# Reading an antibody interface on a DUF2007 protein

A glutamate projects from a helix of our target, a DUF2007 domain-containing protein from Roseibacillus, and meets both chains of an antibody Fv. Every structure and binding effect discussed here is computed, and nothing has been measured.

Target sequence: MKELFRHHDHAKVGLLESILTEAGIEIFLRNRNLTMSGLSEIPIPEFYPAICVVNEEDEERALQIVSTFLEDEKRPLGEDWTCPSCKESVPDSMSECWNCQTAAEPVG

Starting Fv: VH: EVQLVESGGGLVQPGGSLRLSCAASGFTSRVPMMHWVRQAPGKGLEWVASINLGPGDTYYADSVKGRFTISADTSKNTAYLQMNSLRAEDTAVYYCARHGHYNKIYWGQGTLVTVSS VL: DIQMTQSPSSLSASVGDRVTITCRASQRVYSDNGFAWYQQKPGKAPKLLIYSASSLASGVPSRFSGSRSGTDFTLTISSLQPEDFATYYCQQVHRDGTKTFGQGTKVEIK

The predicted pose of the binder on its target:
Amino acid sequence: MKELFRHHDHAKVGLLESILTEAGIEIFLRNRNLTMSGLSEIPIPEFYPAICVVNEEDEERALQIVSTFLEDEKRPLGEDWTCPSCKESVPDSMSECWNCQTAAEPVG
Amino acid sequence: EVQLVESGGGLVQPGGSLRLSCAASGFTSRVPMMHWVRQAPGKGLEWVASINLGPGDTYYADSVKGRFTISADTSKNTAYLQMNSLRAEDTAVYYCARHGHYNKIYWGQGTLVTVSS
Amino acid sequence: DIQMTQSPSSLSASVGDRVTITCRASQRVYSDNGFAWYQQKPGKAPKLLIYSASSLASGVPSRFSGSRSGTDFTLTISSLQPEDFATYYCQQVHRDGTKTFGQGTKVEIK
């Protein structure tokens, strides 16, 4: 298995998981349920959720999907918002919280 | 507010053509993967086509291969389904769908296509 | 070709009953990634209930659960509620990126 992508942002990893899955690419997710709550505030990258591709024949196509996703993220977007329900930080590109699916508050 | 809105449905004779549109709004990113799913009156769901805008891959059900073409205009967050050589069995409500996250899928309201003499 | 066959095609049950719906794949599936359960009420778009065979989708009550044994996938409603009247569909994403829905199971209250 080759690791494609690792990131502390569960919403980003989750969206990429669905994109790869919908393309028919078999993946394995490391640390899906590992929580950083109760751990040191120091980043520990080996605990980040990570996406691996299972089959070598899918590696090139999977990497292209990941690359396209990351290029789309580089576009200027608004500021991250705080989920009013679970207090997680949510990327502006998402209109719902990745953790609890609470919708973004309307901008006054 | 996240919305998917289908349009372009209607009545068409067998052998005719229609073009469906699915406009996405409330998403701040480009559409990475769009799907068309149809449901004939009183029948179950049938997946029709998908487009992955990264590598440009398209996928079709055997029942529509060679007749339907899925495409997208990412600058407008819009997907299209060009339907040619329509048959009576293509009569259905056509839904578009898109992932927002692995545990959430957004659906449009559906647009009715009727293929009848 | 992978085909998805649901059973039963319809059932009647009372509020509070345990309901089980089975979806059988015609071939072995290596992973649960692309398997999902959907709920659809008349006149509405489908709603995702279960993804990756056993994970609850956002906002779905814990009375819903999914599992797999071999080529058999199962959706269970542990205590049927009035709002659970609907038709239920399984869906599999295949290795070539094509997708197949089961034919559906209609759940009615007695």

That glutamate is E22. Target residues carry no prefix, while the binder's heavy and light chains are marked H: and L:, numbered sequentially along each chain. Each variant is built on the reference, the best design so far, and compared with it.

## CDR-H1, CDR-L1 and the approach to CDR-H3

Q: Suppose the starting design acquires H:T28→Y and H:S29→H. Which way does binding move?

A: Upward, by prediction, and this variant becomes the reference. In CDR-H1, H:T28 gives up backbone hydrogen bonds to D92 and S93, and the tyrosine lies against S95 and A104. H:S29 only brushes the target, whereas histidine reaches L15 and E73. Larger rings plausibly fill more of the interface, though we cannot divide the credit.

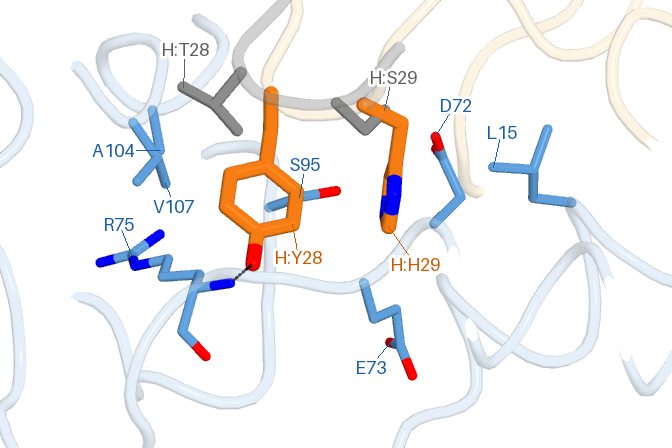
H:T28→Y and H:S29→H near L15, E73, S95 and A104, the old binder overlaid on the new pose, with old side chains gray, new ones orange and target residues blue. These views use one predicted model apiece and draw its polar contacts as dashes; a bond that most other predictions lack is treated as absent in the text.

Q: Does the L:G34→L variant enhance binding?

A: No, predicted binding falls sharply. This CDR-L1 glycine grazes T21. Leucine presses on T21 and G24, but the pose shifts and H:H29 leaves E73, suggesting too little room for a bulky side chain.

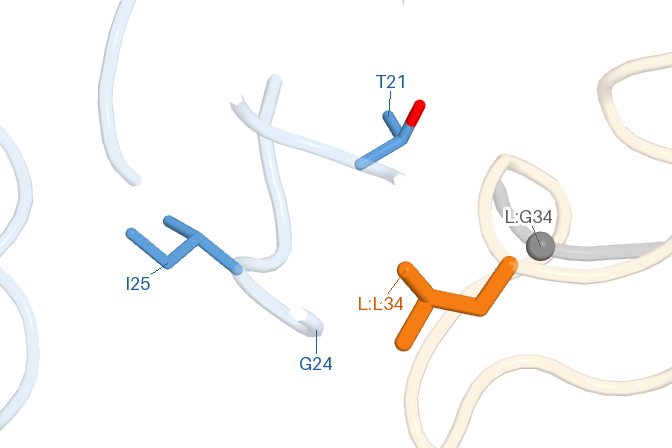
L:G34→L beside T21, G24 and I25.

Q: What is your verdict on H:G100→I: help, hindrance or neither?

A: A predicted hindrance. Like glycine, isoleucine scarcely reaches L15, yet the binder moves, and its CDR-H3 neighbours H:H101 and H:Y102 lose L15 and A11 respectively. The branched side chain may disturb the loop's shape.

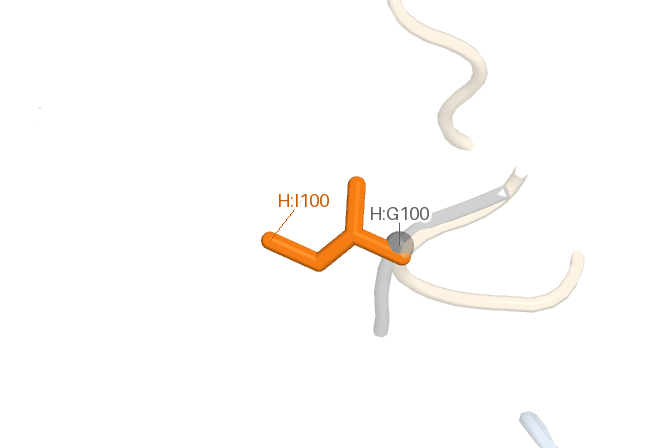
H:G100→I, with the old binder overlaid on the new pose and no target residue near enough to draw.

Q: If the reference takes on L:N33→Y, where does binding go?

A: Downward, the prediction says. Asparagine rests on I27 and hydrogen-bonds to its backbone. Tyrosine spreads over T21, G24, I25 and E26 and bonds to the G24 backbone instead. Touching more residues apparently does not repay losing the compact fit at I27.

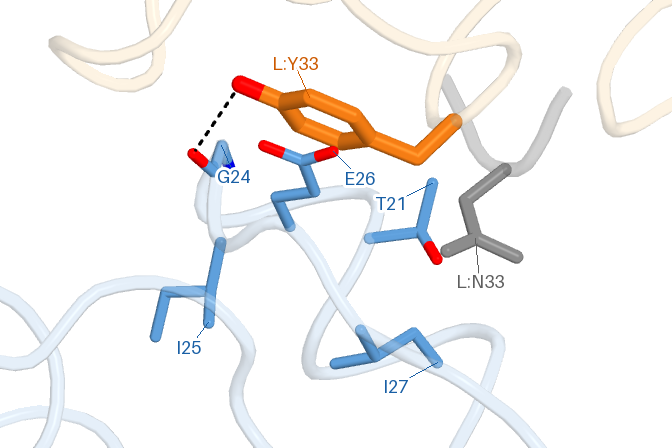
L:N33→Y with T21 and G24 through I27.

## CDR-H3 and its light-chain partners

Q: Do H:G100→S and L:G97→R together enhance binding?

A: No, they are predicted to reduce it greatly. The glycines lie lightly against the target, H:G100 at L15 and L:G97, in CDR-L3, at E22, A23 and G24. The variant has no reliable pose, so there are no new contacts to interpret.

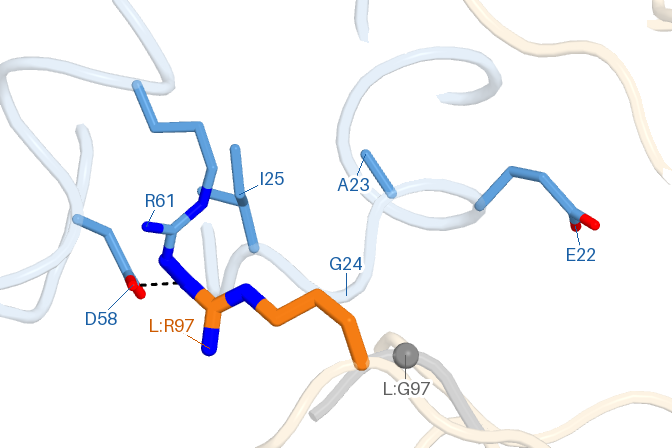
L:G97→R near E22, A23, G24, D58 and R61.

Q: How would you judge H:Y102→S with L:G97→R?

A: A severe predicted hindrance, again without a trustworthy pose. Serine removes a ring that rests on H10, A11 and M94. The arginine is common to both variants and may crowd the helix end, but it is never tested alone.

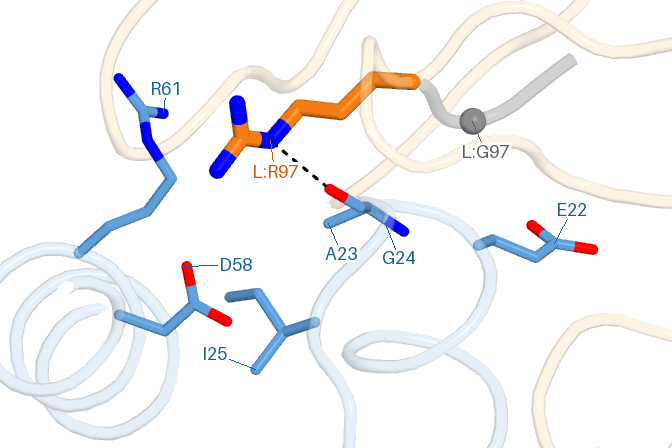
L:G97→R facing E22 through I25, D58 and R61.

Q: Imagine H:G100→M in the reference. Which direction does binding take?

A: Downward, most likely, going by the model. Methionine finds M94, which glycine does not reach, but the pose shifts and the neighbours again lose L15 and A11. Since a flexible side chain also costs binding, bulk itself may be the trouble.

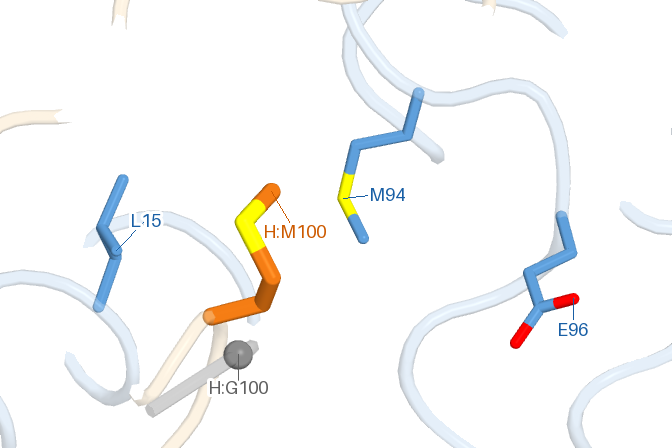
H:G100→M with L15, M94 and E96.

Q: Does pairing H:H99→L with L:Y51→Q enhance binding?

A: No, predicted binding is about unaltered, and the reference stays. Leucine keeps histidine's contacts with S18 and E22 and adds L15 and I19, but cannot hydrogen-bond to E22. Glutamine drops the framework tyrosine's bond to R32. In the shifted pose, gains and losses may cancel.

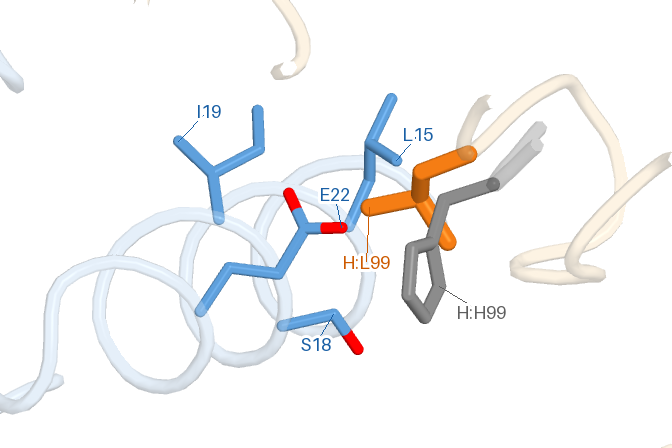
H:H99→L against L15, S18, I19 and E22.

## Around I19, A23 and T68

Q: Are H:P32→N and H:M33→V a help, a hindrance or neither?

A: A predicted help, and both enter the reference. Asparagine largely lets go of I19, which proline touches, while valine covers I19 as well as methionine's partner, E22. Nearby, H:H29 gains F69, H:V31 gains T68 and the H:R30 backbone bonds to D72. CDR-H1 seems to seat better, even though H:H99 loses its hydrogen bond to E22.

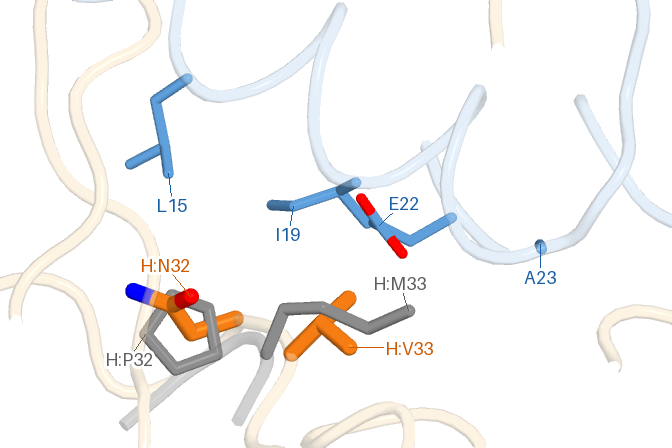
H:P32→N and H:M33→V with L15, I19, E22 and A23.

Q: Give the reference L:G34→Y and L:G97→F. Which way does binding move?

A: Steeply downward in the prediction, with no dependable pose. Both glycines sit close to the stretch from T21 to G24, where aromatic rings probably cannot fit. Either change could be responsible.

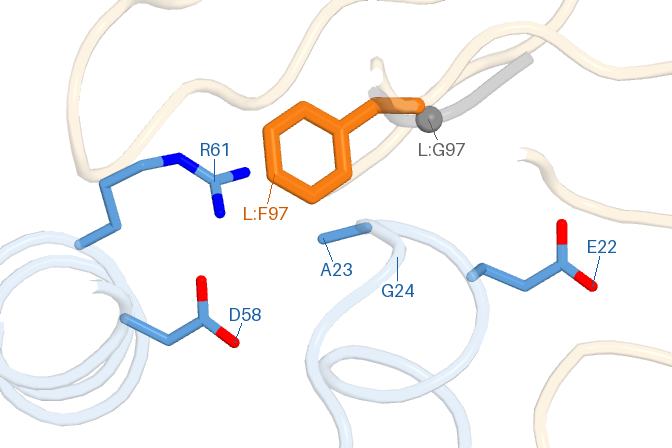
L:G97→F near E22, A23, G24, D58 and R61.

Q: Does the H:V31→I variant enhance binding?

A: No, computed binding hardly changes, so valine stays. The pose shifts, but isoleucine meets the same T68, F69 and D72. Its extra carbon seems to find nothing new.

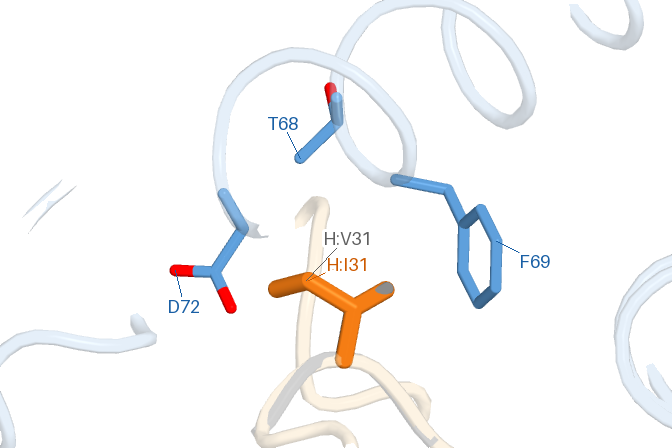
H:V31→I beside T68, F69 and D72, with the old binder overlaid on the new pose.

Q: And your verdict on H:N52→L?

A: A help, by prediction, making this the new reference. In CDR-H2, both side chains only skim I19, A23 and I65, so direct contacts do not explain the gain. Leucine may simply suit these nonpolar surroundings better than an amide. Elsewhere, L:N33 gains a hydrogen bond to T21 and L:K99 returns to E22, while the H:R30 backbone loses its bond to D72.

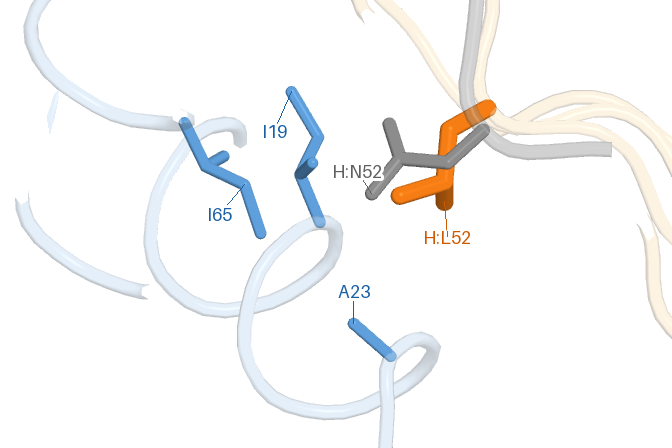
H:N52→L among I19, A23 and I65.

Q: Were the reference to acquire H:P55→L and H:Y102→F, where would binding go?

A: Probably nowhere; the prediction is flat, and neither is kept. Leucine adds I65 to proline's contact with T68. Phenylalanine preserves the contacts with H10 and A11, including the backbone hydrogen bond, which suggests the tyrosine hydroxyl is dispensable.

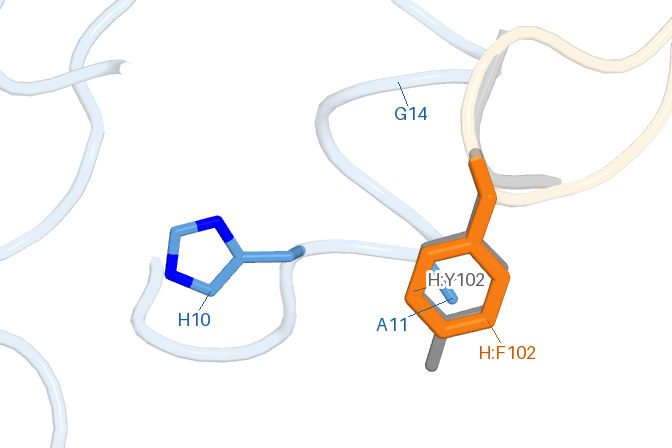
H:Y102→F near H10, A11 and G14, with the old binder overlaid on the new pose.

## Charged and polar contacts

Q: Do H:V31→R and H:G100→V enhance binding?

A: No, they reduce predicted binding. Arginine forms a salt bridge with D72, but it gives up valine's contact with T68, and H:R30 loses its own bridge to D72. The charge pair has merely changed hands. H:V100 just grazes M94, and the earlier glycine replacements make it a suspect too.

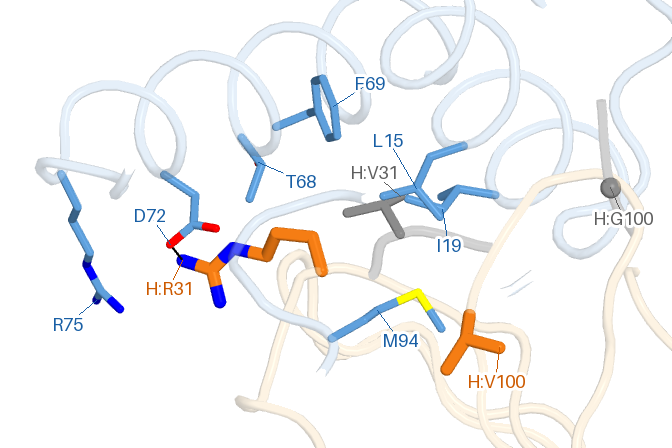
H:V31→R and H:G100→V with L15, T68, F69, D72 and M94.

Q: How do you rate H:R30→D with H:H99→N?

A: A predicted hindrance. Aspartate replaces arginine's salt bridge and hydrogen bond to D72 with a negative charge beside another. Asparagine hydrogen-bonds to E22 but loses histidine's contact with S18. Repulsion is a plausible cause, though the pairing leaves that open.

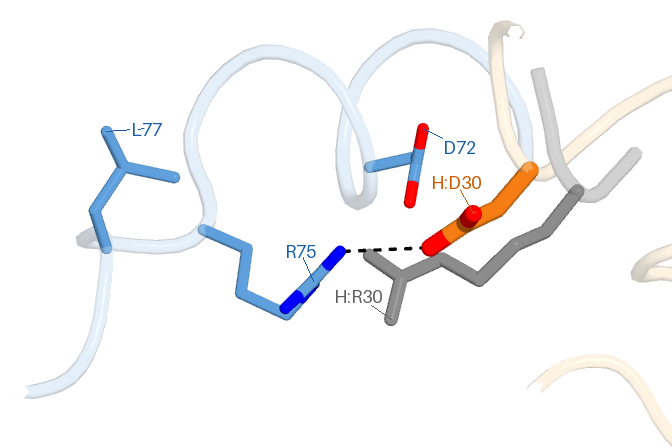
H:R30→D near D72, R75 and L77.

Q: Suppose H:H99→R is made alone. Which way does binding move?

A: Downward, the model predicts. Arginine keeps S18 and forms a salt bridge with E22, yet H:H101 loses L15, and H:Y102 and H:N103 lose hydrogen bonds to the backbone of A11 and G14. The long side chain appears to win its bridge by unseating the rest of CDR-H3.

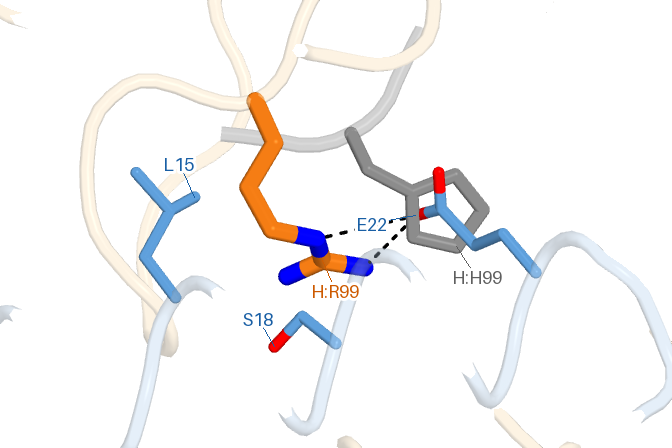
H:H99→R with L15, S18 and E22.

Q: Does the L:Y51→M variant enhance binding?

A: No, predicted binding is much the same, and tyrosine remains. Methionine gives up the hydrogen bond to R32, while small contacts appear elsewhere. That bond seems to be either minor or easily offset.

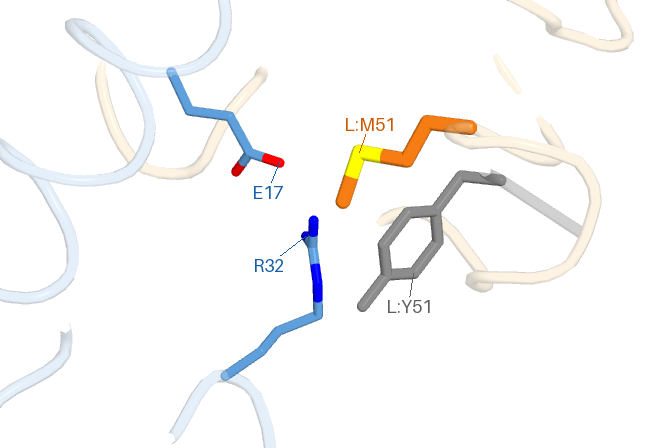
L:Y51→M near E17 and R32.

Q: Are H:N103→D and L:Y30→L a help, a hindrance or neither?

A: Neither, really, in the prediction, so the reference stands. Asparagine bonds to E17 and the G14 backbone, whereas aspartate keeps no steady contact. Leucine, like tyrosine, only brushes E26. The contacts do not explain why losing those bonds costs so little.

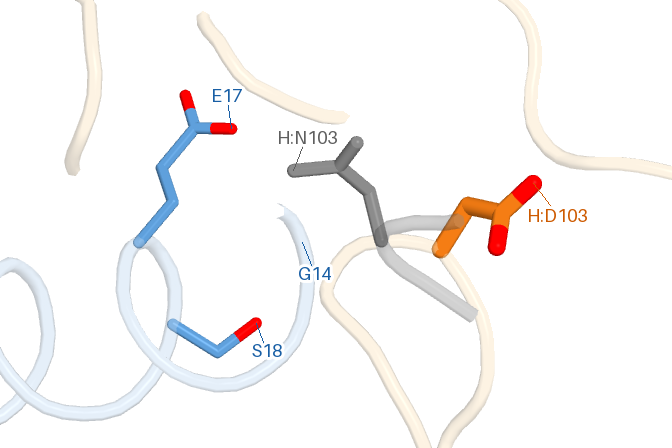
H:N103→D near G14, E17 and S18.

## What this target asks of a binder

The best design carries H:T28→Y, H:S29→H, H:P32→N, H:M33→V and H:N52→L. It is predicted to bind far better than the start, with a confidently modelled interface.

Final Fv: VH: EVQLVESGGGLVQPGGSLRLSCAASGFYHRVNVMHWVRQAPGKGLEWVASILLGPGDTYYADSVKGRFTISADTSKNTAYLQMNSLRAEDTAVYYCARHGHYNKIYWGQGTLVTVSS VL: DIQMTQSPSSLSASVGDRVTITCRASQRVYSDNGFAWYQQKPGKAPKLLIYSASSLASGVPSRFSGSRSGTDFTLTISSLQPEDFATYYCQQVHRDGTKTFGQGTKVEIK

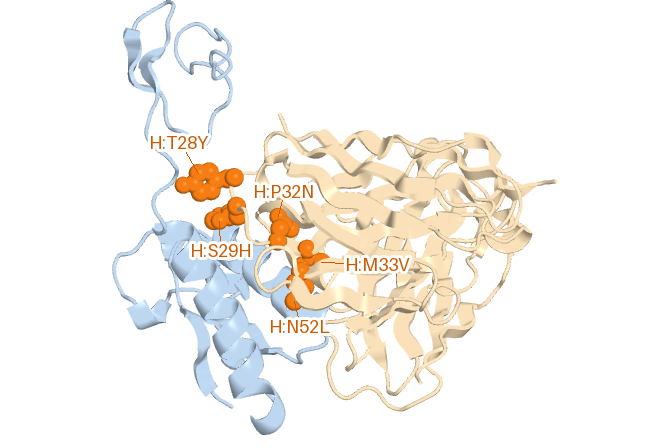
The whole final complex, with the target pale blue, the binder pale orange and side chains that differ from the start as orange spheres.

The predictions favor surrounding E22 with H:V33, H:H35, H:H99 and L:V93, with L:K99 supplying a salt bridge. Positive charges also meet acids at the edges, H:R30 at D72 and L:R95 at E57 and D58.

Along L15, I19 and F69, the favored design has a histidine ring at H:29, compact hydrophobic side chains at H:31 and H:33, and leucine at H:52. Aromatic rings at H:101 and H:102 cover A11 and its neighbours, and a small amide at L:33 bonds to T21 and the I25 backbone. H:P55, H:N103 and L:Y51 appear more forgiving.

The predictions argue for keeping glycine at H:100 and L:34, and probably at L:97, which is only ever changed in pairs. They disfavor tyrosine at L:33, arginine at H:99 and, less certainly, an acid at H:30. On this surface, a new contact seems worthwhile only if the neighbouring loops stay seated.